Substitutions in a minibinder against a DUF2789 domain-containing protein

The binder covers a mixed surface on its target, a DUF2789 domain-containing protein: a helical patch of leucines and alanines, two tryptophans, and loops bearing several acidic side chains. The binder has 80 residues and meets this surface with its second and fourth helices. All structures and binding effects here are computed predictions, not experimental findings.

Target sequence: MELPNKDLGTLFEQLGLASDPASIDAFIASHSPLPEDVRLADAPFWNEAQRALLRDEWVEDAEWAPIIDELNVRLHER

Starting binder sequence: SIEVKSEEEAKELIDFFAEIYKNEPEEGVFIFITIMRAVKRNLREGNPDIALSLIEHFARIGGEVQAYDLLKLYRRALAQ

Folding the sequences together gives this model.
């Protein structure tokens, strides 16, 4: 049985982004830090579809929520 | 959300999106959210066969990871 575990890589795949660890690190480095008052889904670098996906209740699922939180934290790191 | 009225329309919609994806891969995120919303609508409206058809056809065209997540939504709706 090959049920995928949710991780940052699978999130990046859903967003249509290069999802290898180096690409993820580069993405975060190029966009961090977000201003403290800008939540992840409100960041200016998402296109319309990516923003809609990040705002949908789909990402509030228990499996996705900690991954979304991890990305949000990393994008706010100074 | 798009209204899908039958399993035949579900297949047609997915085949249409497969053609779009072939020509414009950057539309993949839009395609996924559109299918997800159509699945949710059909589950909400009491059409689980249509919702399942959308999911199965999405898996058929290469959306297996996304379809797995949608199956979890499907299973939760049926358990209620």

The first variant is Q66M, in binder helix 4, where Gln66 rests against target Gln14. After this substitution, the binder is predicted to bind far more loosely. No reliable bound arrangement emerges, so there are no new contacts to explain the result. The starting design stays.

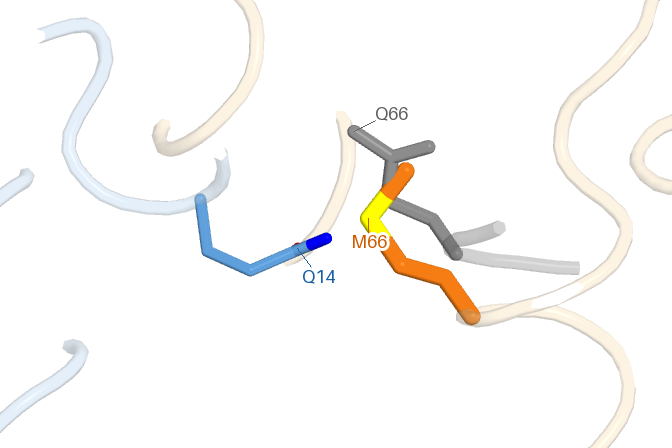
Q66M beside target Gln14, with the old side chain gray, the new one orange and the target blue. Throughout, dashed lines are the polar contacts of just the one model drawn; some don't hold up in repeat predictions, and the text doesn't count them.

K40E reverses a charge in helix 2, where the binder's Lys40 forms salt bridges with target Asp56 and Glu57. With K40E in place, predicted binding falls sharply. The binder cannot be placed with confidence, plausibly because the glutamate repels both acidic residues. Lys40 is kept.

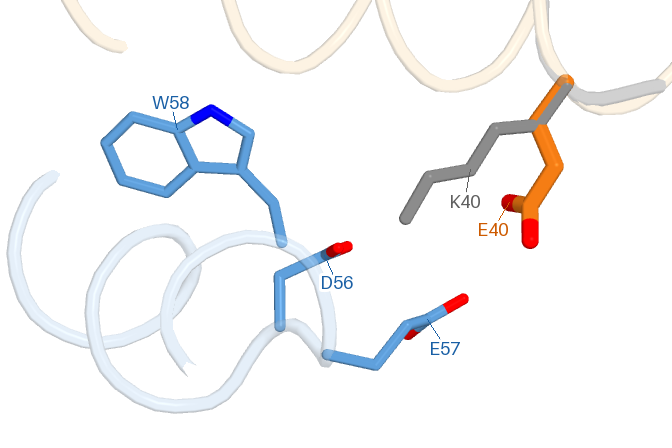
K40E laid onto the earlier design's pose, near target Asp56, Glu57 and Trp58.

F32N replaces a binder ring that lies against target Leu53 with a small amide. In terms of computed binding, F32N presumably makes the binder superior to the starting design. Asn32 has no steady partner, but its neighbors rearrange: binder Met36 moves from target Asp56 and Trp58 to Leu53 and Glu57, binder Arg37 pairs with Glu57, and binder Lys40 loses its bridge to Asp56. The ring may have hindered the seating of helix 2. F32N is carried forward.

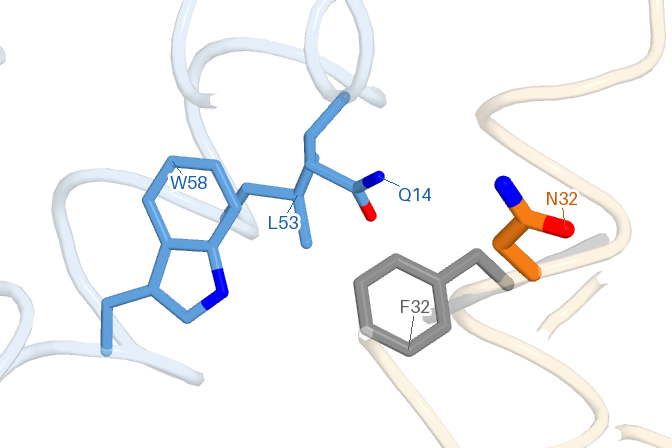
F32N with target Gln14, Leu53 and Trp58.

R37L puts leucine in place of the binder arginine now paired with target Glu57. After R37L, the binder is expected to bind much more loosely than the best design so far. Its position on the target becomes uncertain, suggesting that positive charge near this acidic stretch matters. Arg37 stays.

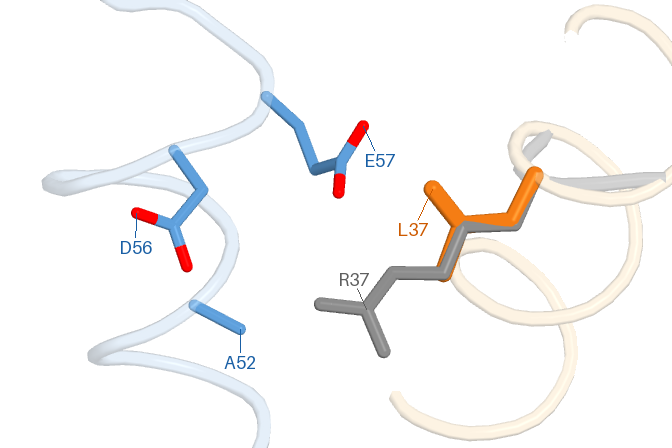
R37L overlaid on the earlier design's pose, with target Ala52, Asp56 and Glu57.

V29A trims the binder's Val29, which sits in helix 2 against target Leu15, Ala49 and Leu53. With V29A in place, modelled binding rises greatly. Ala29 touches target Leu15, Ala49 and Gln50, and its backbone hydrogen-bonds to that of Gln14. Binder Asn32 now reaches the Gln14 backbone and Leu53, although binder Arg37 loses its salt bridge. The smaller side chain probably lets the helix settle closer. V29A joins F32N.

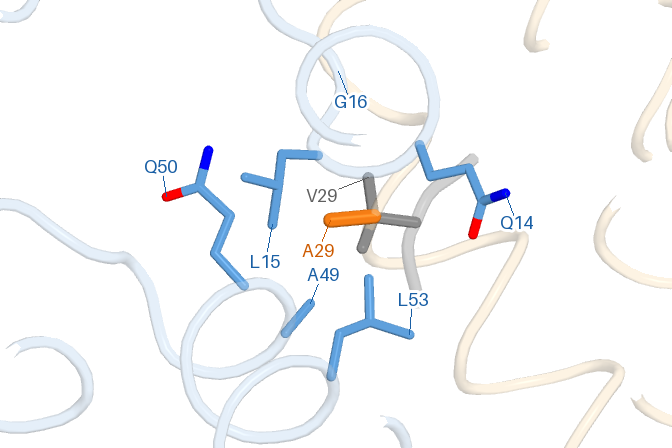
V29A among target Gln14, Leu15, Ala49, Gln50 and Leu53.

A29F puts an aromatic ring at the same binder position, where alanine fits against target Leu15, Ala49 and Gln50. In predicted binding, this leaves the variant far inferior to the best design so far. No dependable complex emerges, most likely because the ring has no room. Ala29 is retained.

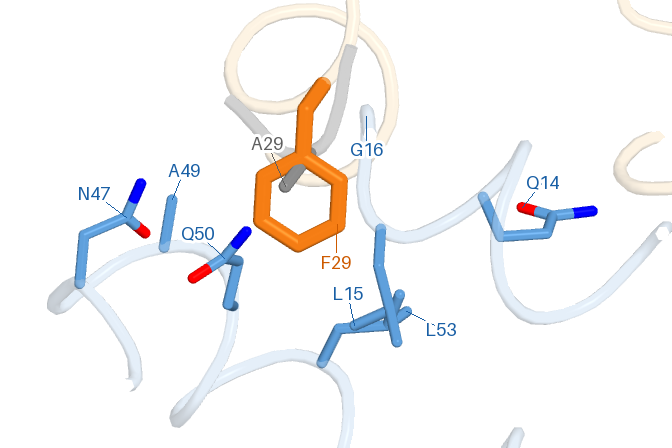
A29F with target Leu15, Asn47, Ala49, Gln50 and Leu53.

Q66M is now made alongside F32N and V29A, with the binder's Gln66 still lying against target Gln14. After Q66M, the binder is predicted to bind tighter. Met66 rests on target Trp58, binder Met36 returns to target Asp56 and Trp58, and binder Lys40 regains its bridge to Asp56. Flexible, nonpolar methionine suits a tryptophan ring, but given its failure in the starting design, it seems to help only once helix 2 is reseated. The best design so far now carries F32N, V29A and Q66M.

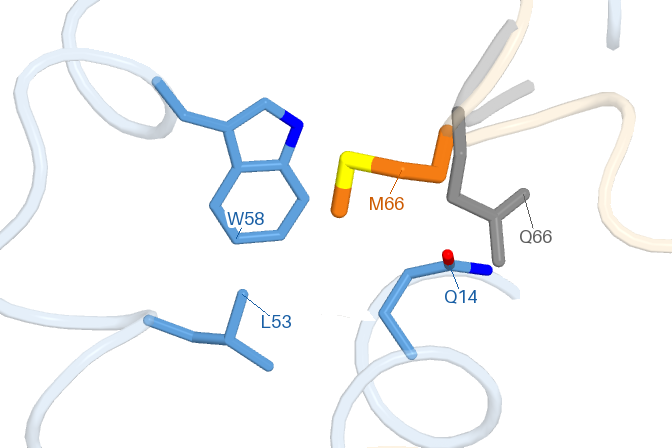
Q66M with target Gln14, Leu53 and Trp58.

N32L removes the binder amide that hydrogen-bonds to the backbone of target Gln14 and touches Leu53. With N32L in place, expected binding drops steeply. Leucine touches both target residues, but its side chain cannot make the hydrogen bond, and added contacts from helix 4 apparently do not compensate. Asn32 stays.

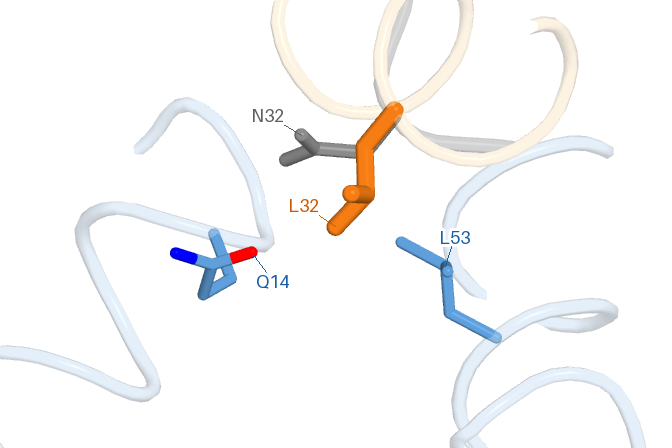
N32L beside target Gln14 and Leu53.

M36Y changes the binder methionine that lies across target Asp56 and Trp58. The variant is modelled as a far poorer binder than the best design so far. Tyr36 instead contacts target Glu57 and hydrogen-bonds to its backbone, while binder Lys40 loses Asp56. The rigid ring may be unable to follow methionine's path to the tryptophan. Met36 is kept.

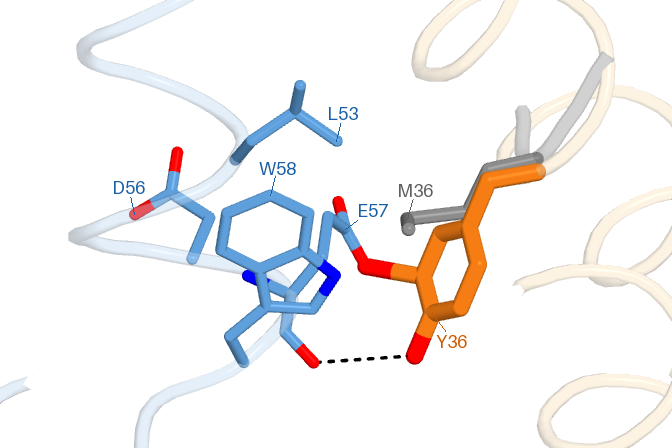
M36Y with target Leu53, Asp56, Glu57 and Trp58.

A67L enlarges the binder's Ala67, a helix 4 residue that only grazes target Met1. After A67L, the binder is expected to hold on much more weakly. Leu67 finds no lasting contact, and binder Asn32 and Ile33 lose target Leu53 and Ala49, respectively. Bulk here may shift the binder's helices against each other. The substitution is dropped.

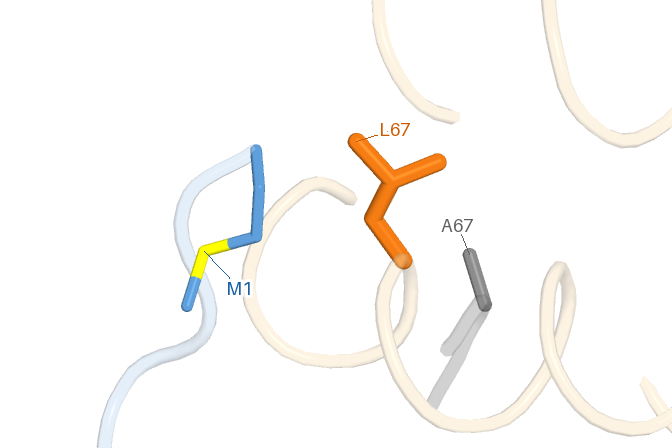
A67L near target Met1.

K40I exchanges the binder lysine that pairs with target Asp56 for a branched, nonpolar residue. With K40I in place, computed binding falls a long way. No convincing pose is found. Since a neutral residue fails as the acidic one did, the positive charge itself appears to matter, and Lys40 remains.

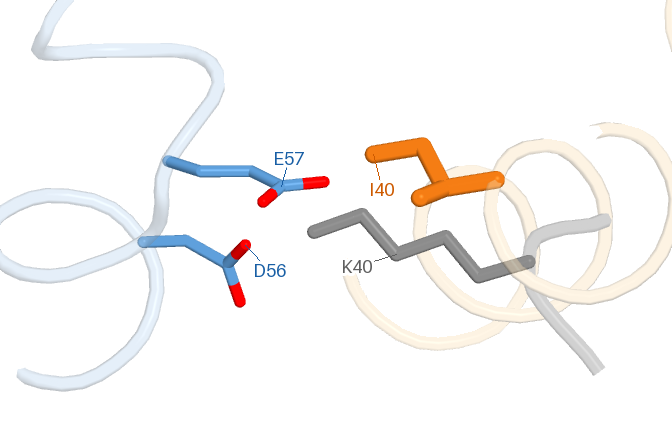
K40I laid onto the earlier design's pose, beside target Asp56 and Glu57.

A29N brings an amide to where the binder's Ala29 meets target Leu15, Ala49 and Gln50. In terms of modelled binding, A29N makes the variant far inferior to the best design so far. Its placement is unresolved; asparagine is probably too large and too polar for this snug, mostly nonpolar spot. Ala29 stays.

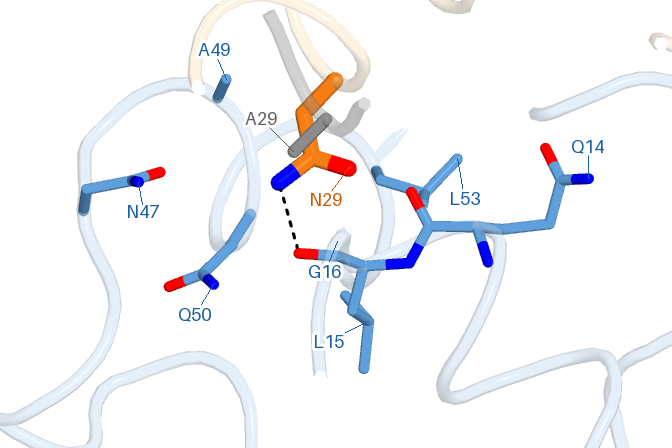
A29N among target Leu15, Asn47, Ala49, Gln50 and Leu53.

D69T alters the binder's Asp69 in helix 4, which forms a salt bridge with target Lys6 and hydrogen bonds with Trp58 and Trp64, but also sits near the like-charged Glu63. After D69T, the binder is expected to bind more loosely. Thr69 touches and hydrogen-bonds to Trp64 alone. Losing the other partners seems to outweigh any relief from repulsion, so Asp69 is kept.

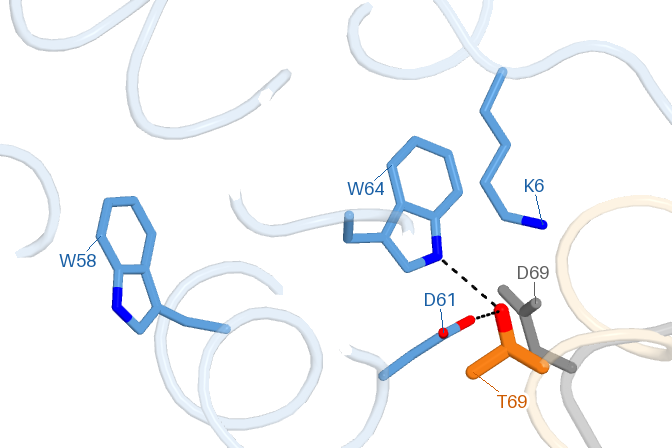
D69T with target Lys6, Trp58, Asp61 and Trp64.

A29V restores the starting valine where the binder's alanine contacts target Leu15, Ala49 and Gln50. With A29V in place, predicted binding falls sharply. Valine keeps those contacts and adds Leu53, yet binder Asn32, Met36 and Lys40 lose target Leu53, Trp58 and Asp56, respectively. Even a little extra bulk appears to prop the helix away. The variant is set aside.

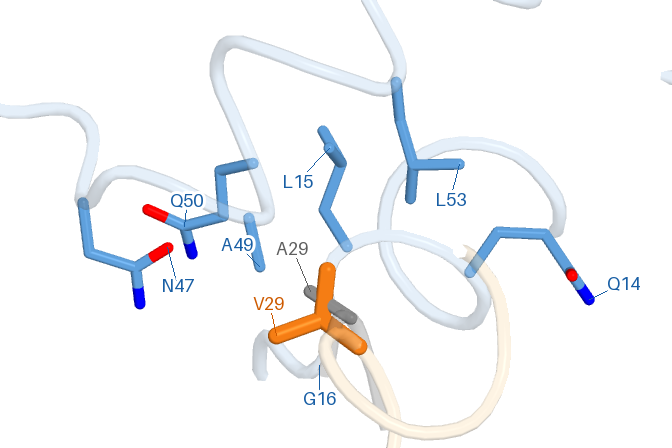
A29V with target Gln14, Leu15, Ala49, Gln50 and Leu53.

N32S shortens the binder side chain that reaches target Leu53 and the backbone of Gln14. In computed binding, this variant ranks far below the best design so far. Ser32 still touches Leu53 and hydrogen-bonds to Gln14, but no longer to its backbone, and binder Met36 and Lys40 lose their previous partners. Polarity alone seems insufficient without asparagine's reach. Asn32 is retained.

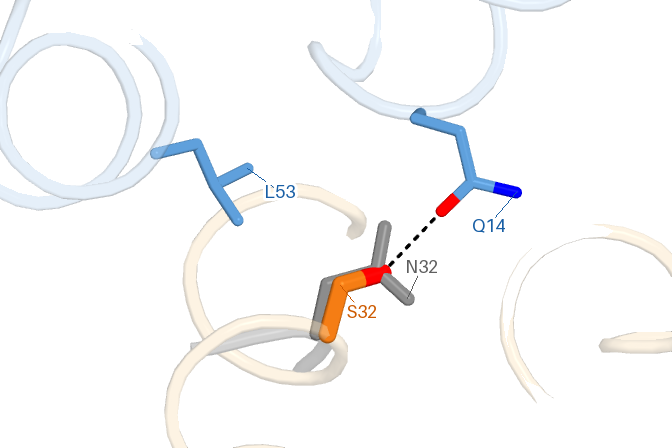
N32S beside target Gln14 and Leu53.

K72R keeps the charge of the binder's Lys72, which bridges from helix 4 to target Asp61 and Glu63, close to target Lys6. After K72R, the binder is predicted to bind far more loosely. Arg72 remains near Lys6 and pairs only with Glu63, while helix 2 loses contacts with target Asp56 and Trp58. The broader charged group may fit poorly between the two acids. Lys72 stays.

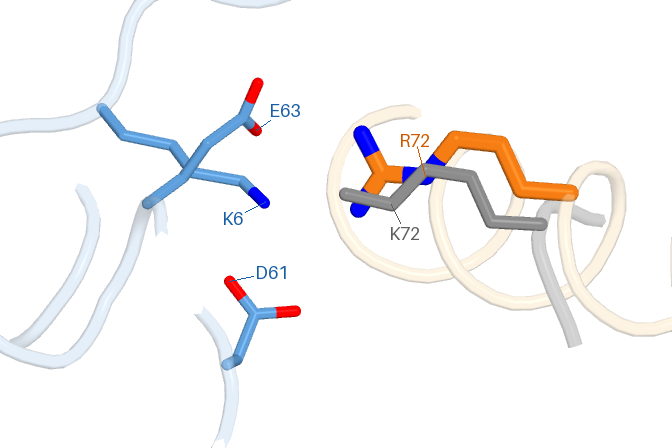
K72R with target Lys6, Asp61 and Glu63.

V65Q places a longer, polar side chain where the binder's Val65 nestles against target Pro4, Gln14 and Trp64. With V65Q in place, modelled binding declines steeply. Gln65 trades Pro4 for target Lys6, and binder Met36 and Lys40 lose target Trp58 and Asp56, respectively. A compact nonpolar residue probably suits the proline and tryptophan rings better. Val65 is kept.

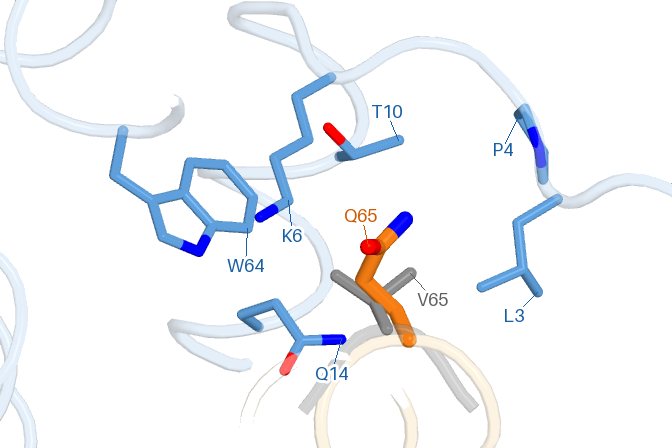
V65Q among target Pro4, Lys6, Gln14 and Trp64.

A67V adds a branch to the binder's Ala67, which is in only faint contact with target Met1. In terms of expected binding, A67V makes the variant inferior to the best design so far. Val67 has no stable target partner, binder Met36 slides from target Asp56 and Trp58 to Glu57, and the bridge to Asp56 passes from binder Lys40 to Arg37. As with leucine, the harm looks indirect. Ala67 stays.

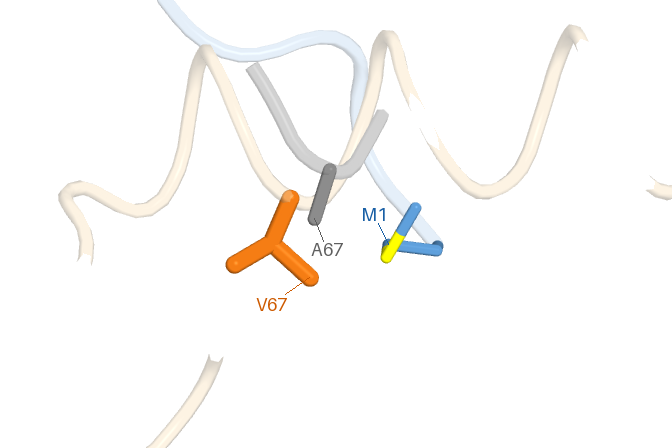
A67V near target Met1.

The best design overall carries V29A, F32N and Q66M. It is predicted to bind far better than the start, with a confidently modelled interface.

Final binder sequence: SIEVKSEEEAKELIDFFAEIYKNEPEEGAFINITIMRAVKRNLREGNPDIALSLIEHFARIGGEVMAYDLLKLYRRALAQ

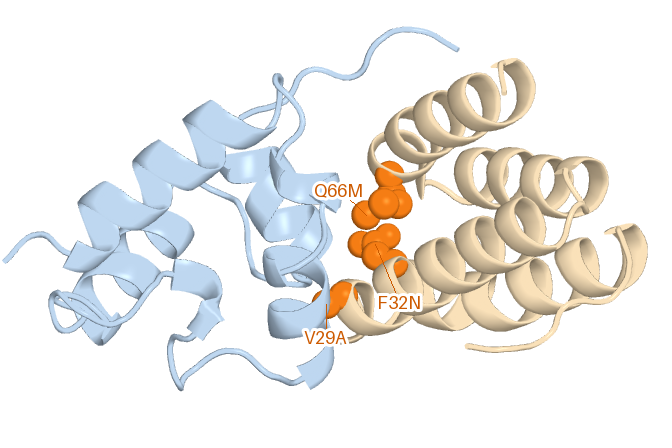
The whole final complex, with the target pale blue, the binder pale orange and the side chains that differ from the start as orange spheres.

Along binder helix 2, the predictions favor a very small residue at position 29, with alanine against target Leu15, Ala49 and Gln50, and asparagine at 32 to reach the backbone of target Gln14. Binder Ile33, never varied, covers target Ala49, Ala52 and Leu53, and a flexible methionine at 36 lies over target Asp56 and Trp58. Positive charge is favored near the target's acidic stretch, both in binder Lys40, which pairs with Asp56, and in binder Arg37, although the latter has no steady contact in the final complex.

Along binder helix 4, they favor compact valine at 65 against target Pro4 and Trp64, and methionine at 66 on target Trp58, provided the helix 2 substitutions are present. Binder Tyr68, also unvaried, covers target Leu3 and Pro4. Aspartate at 69 engages target Lys6 and both tryptophans, and lysine at 72 spans target Asp61 and Glu63.

The predictions argue against enlarging binder positions 29 or 67, replacing asparagine at 32 with a nonpolar or shorter residue, placing tyrosine at 36 or glutamine at 65, removing the charges at 37, 40 or 69, and even exchanging lysine for arginine at 72. They favor side chains that let both helices sit on the target together over those that gain a local contact at their neighbors' expense.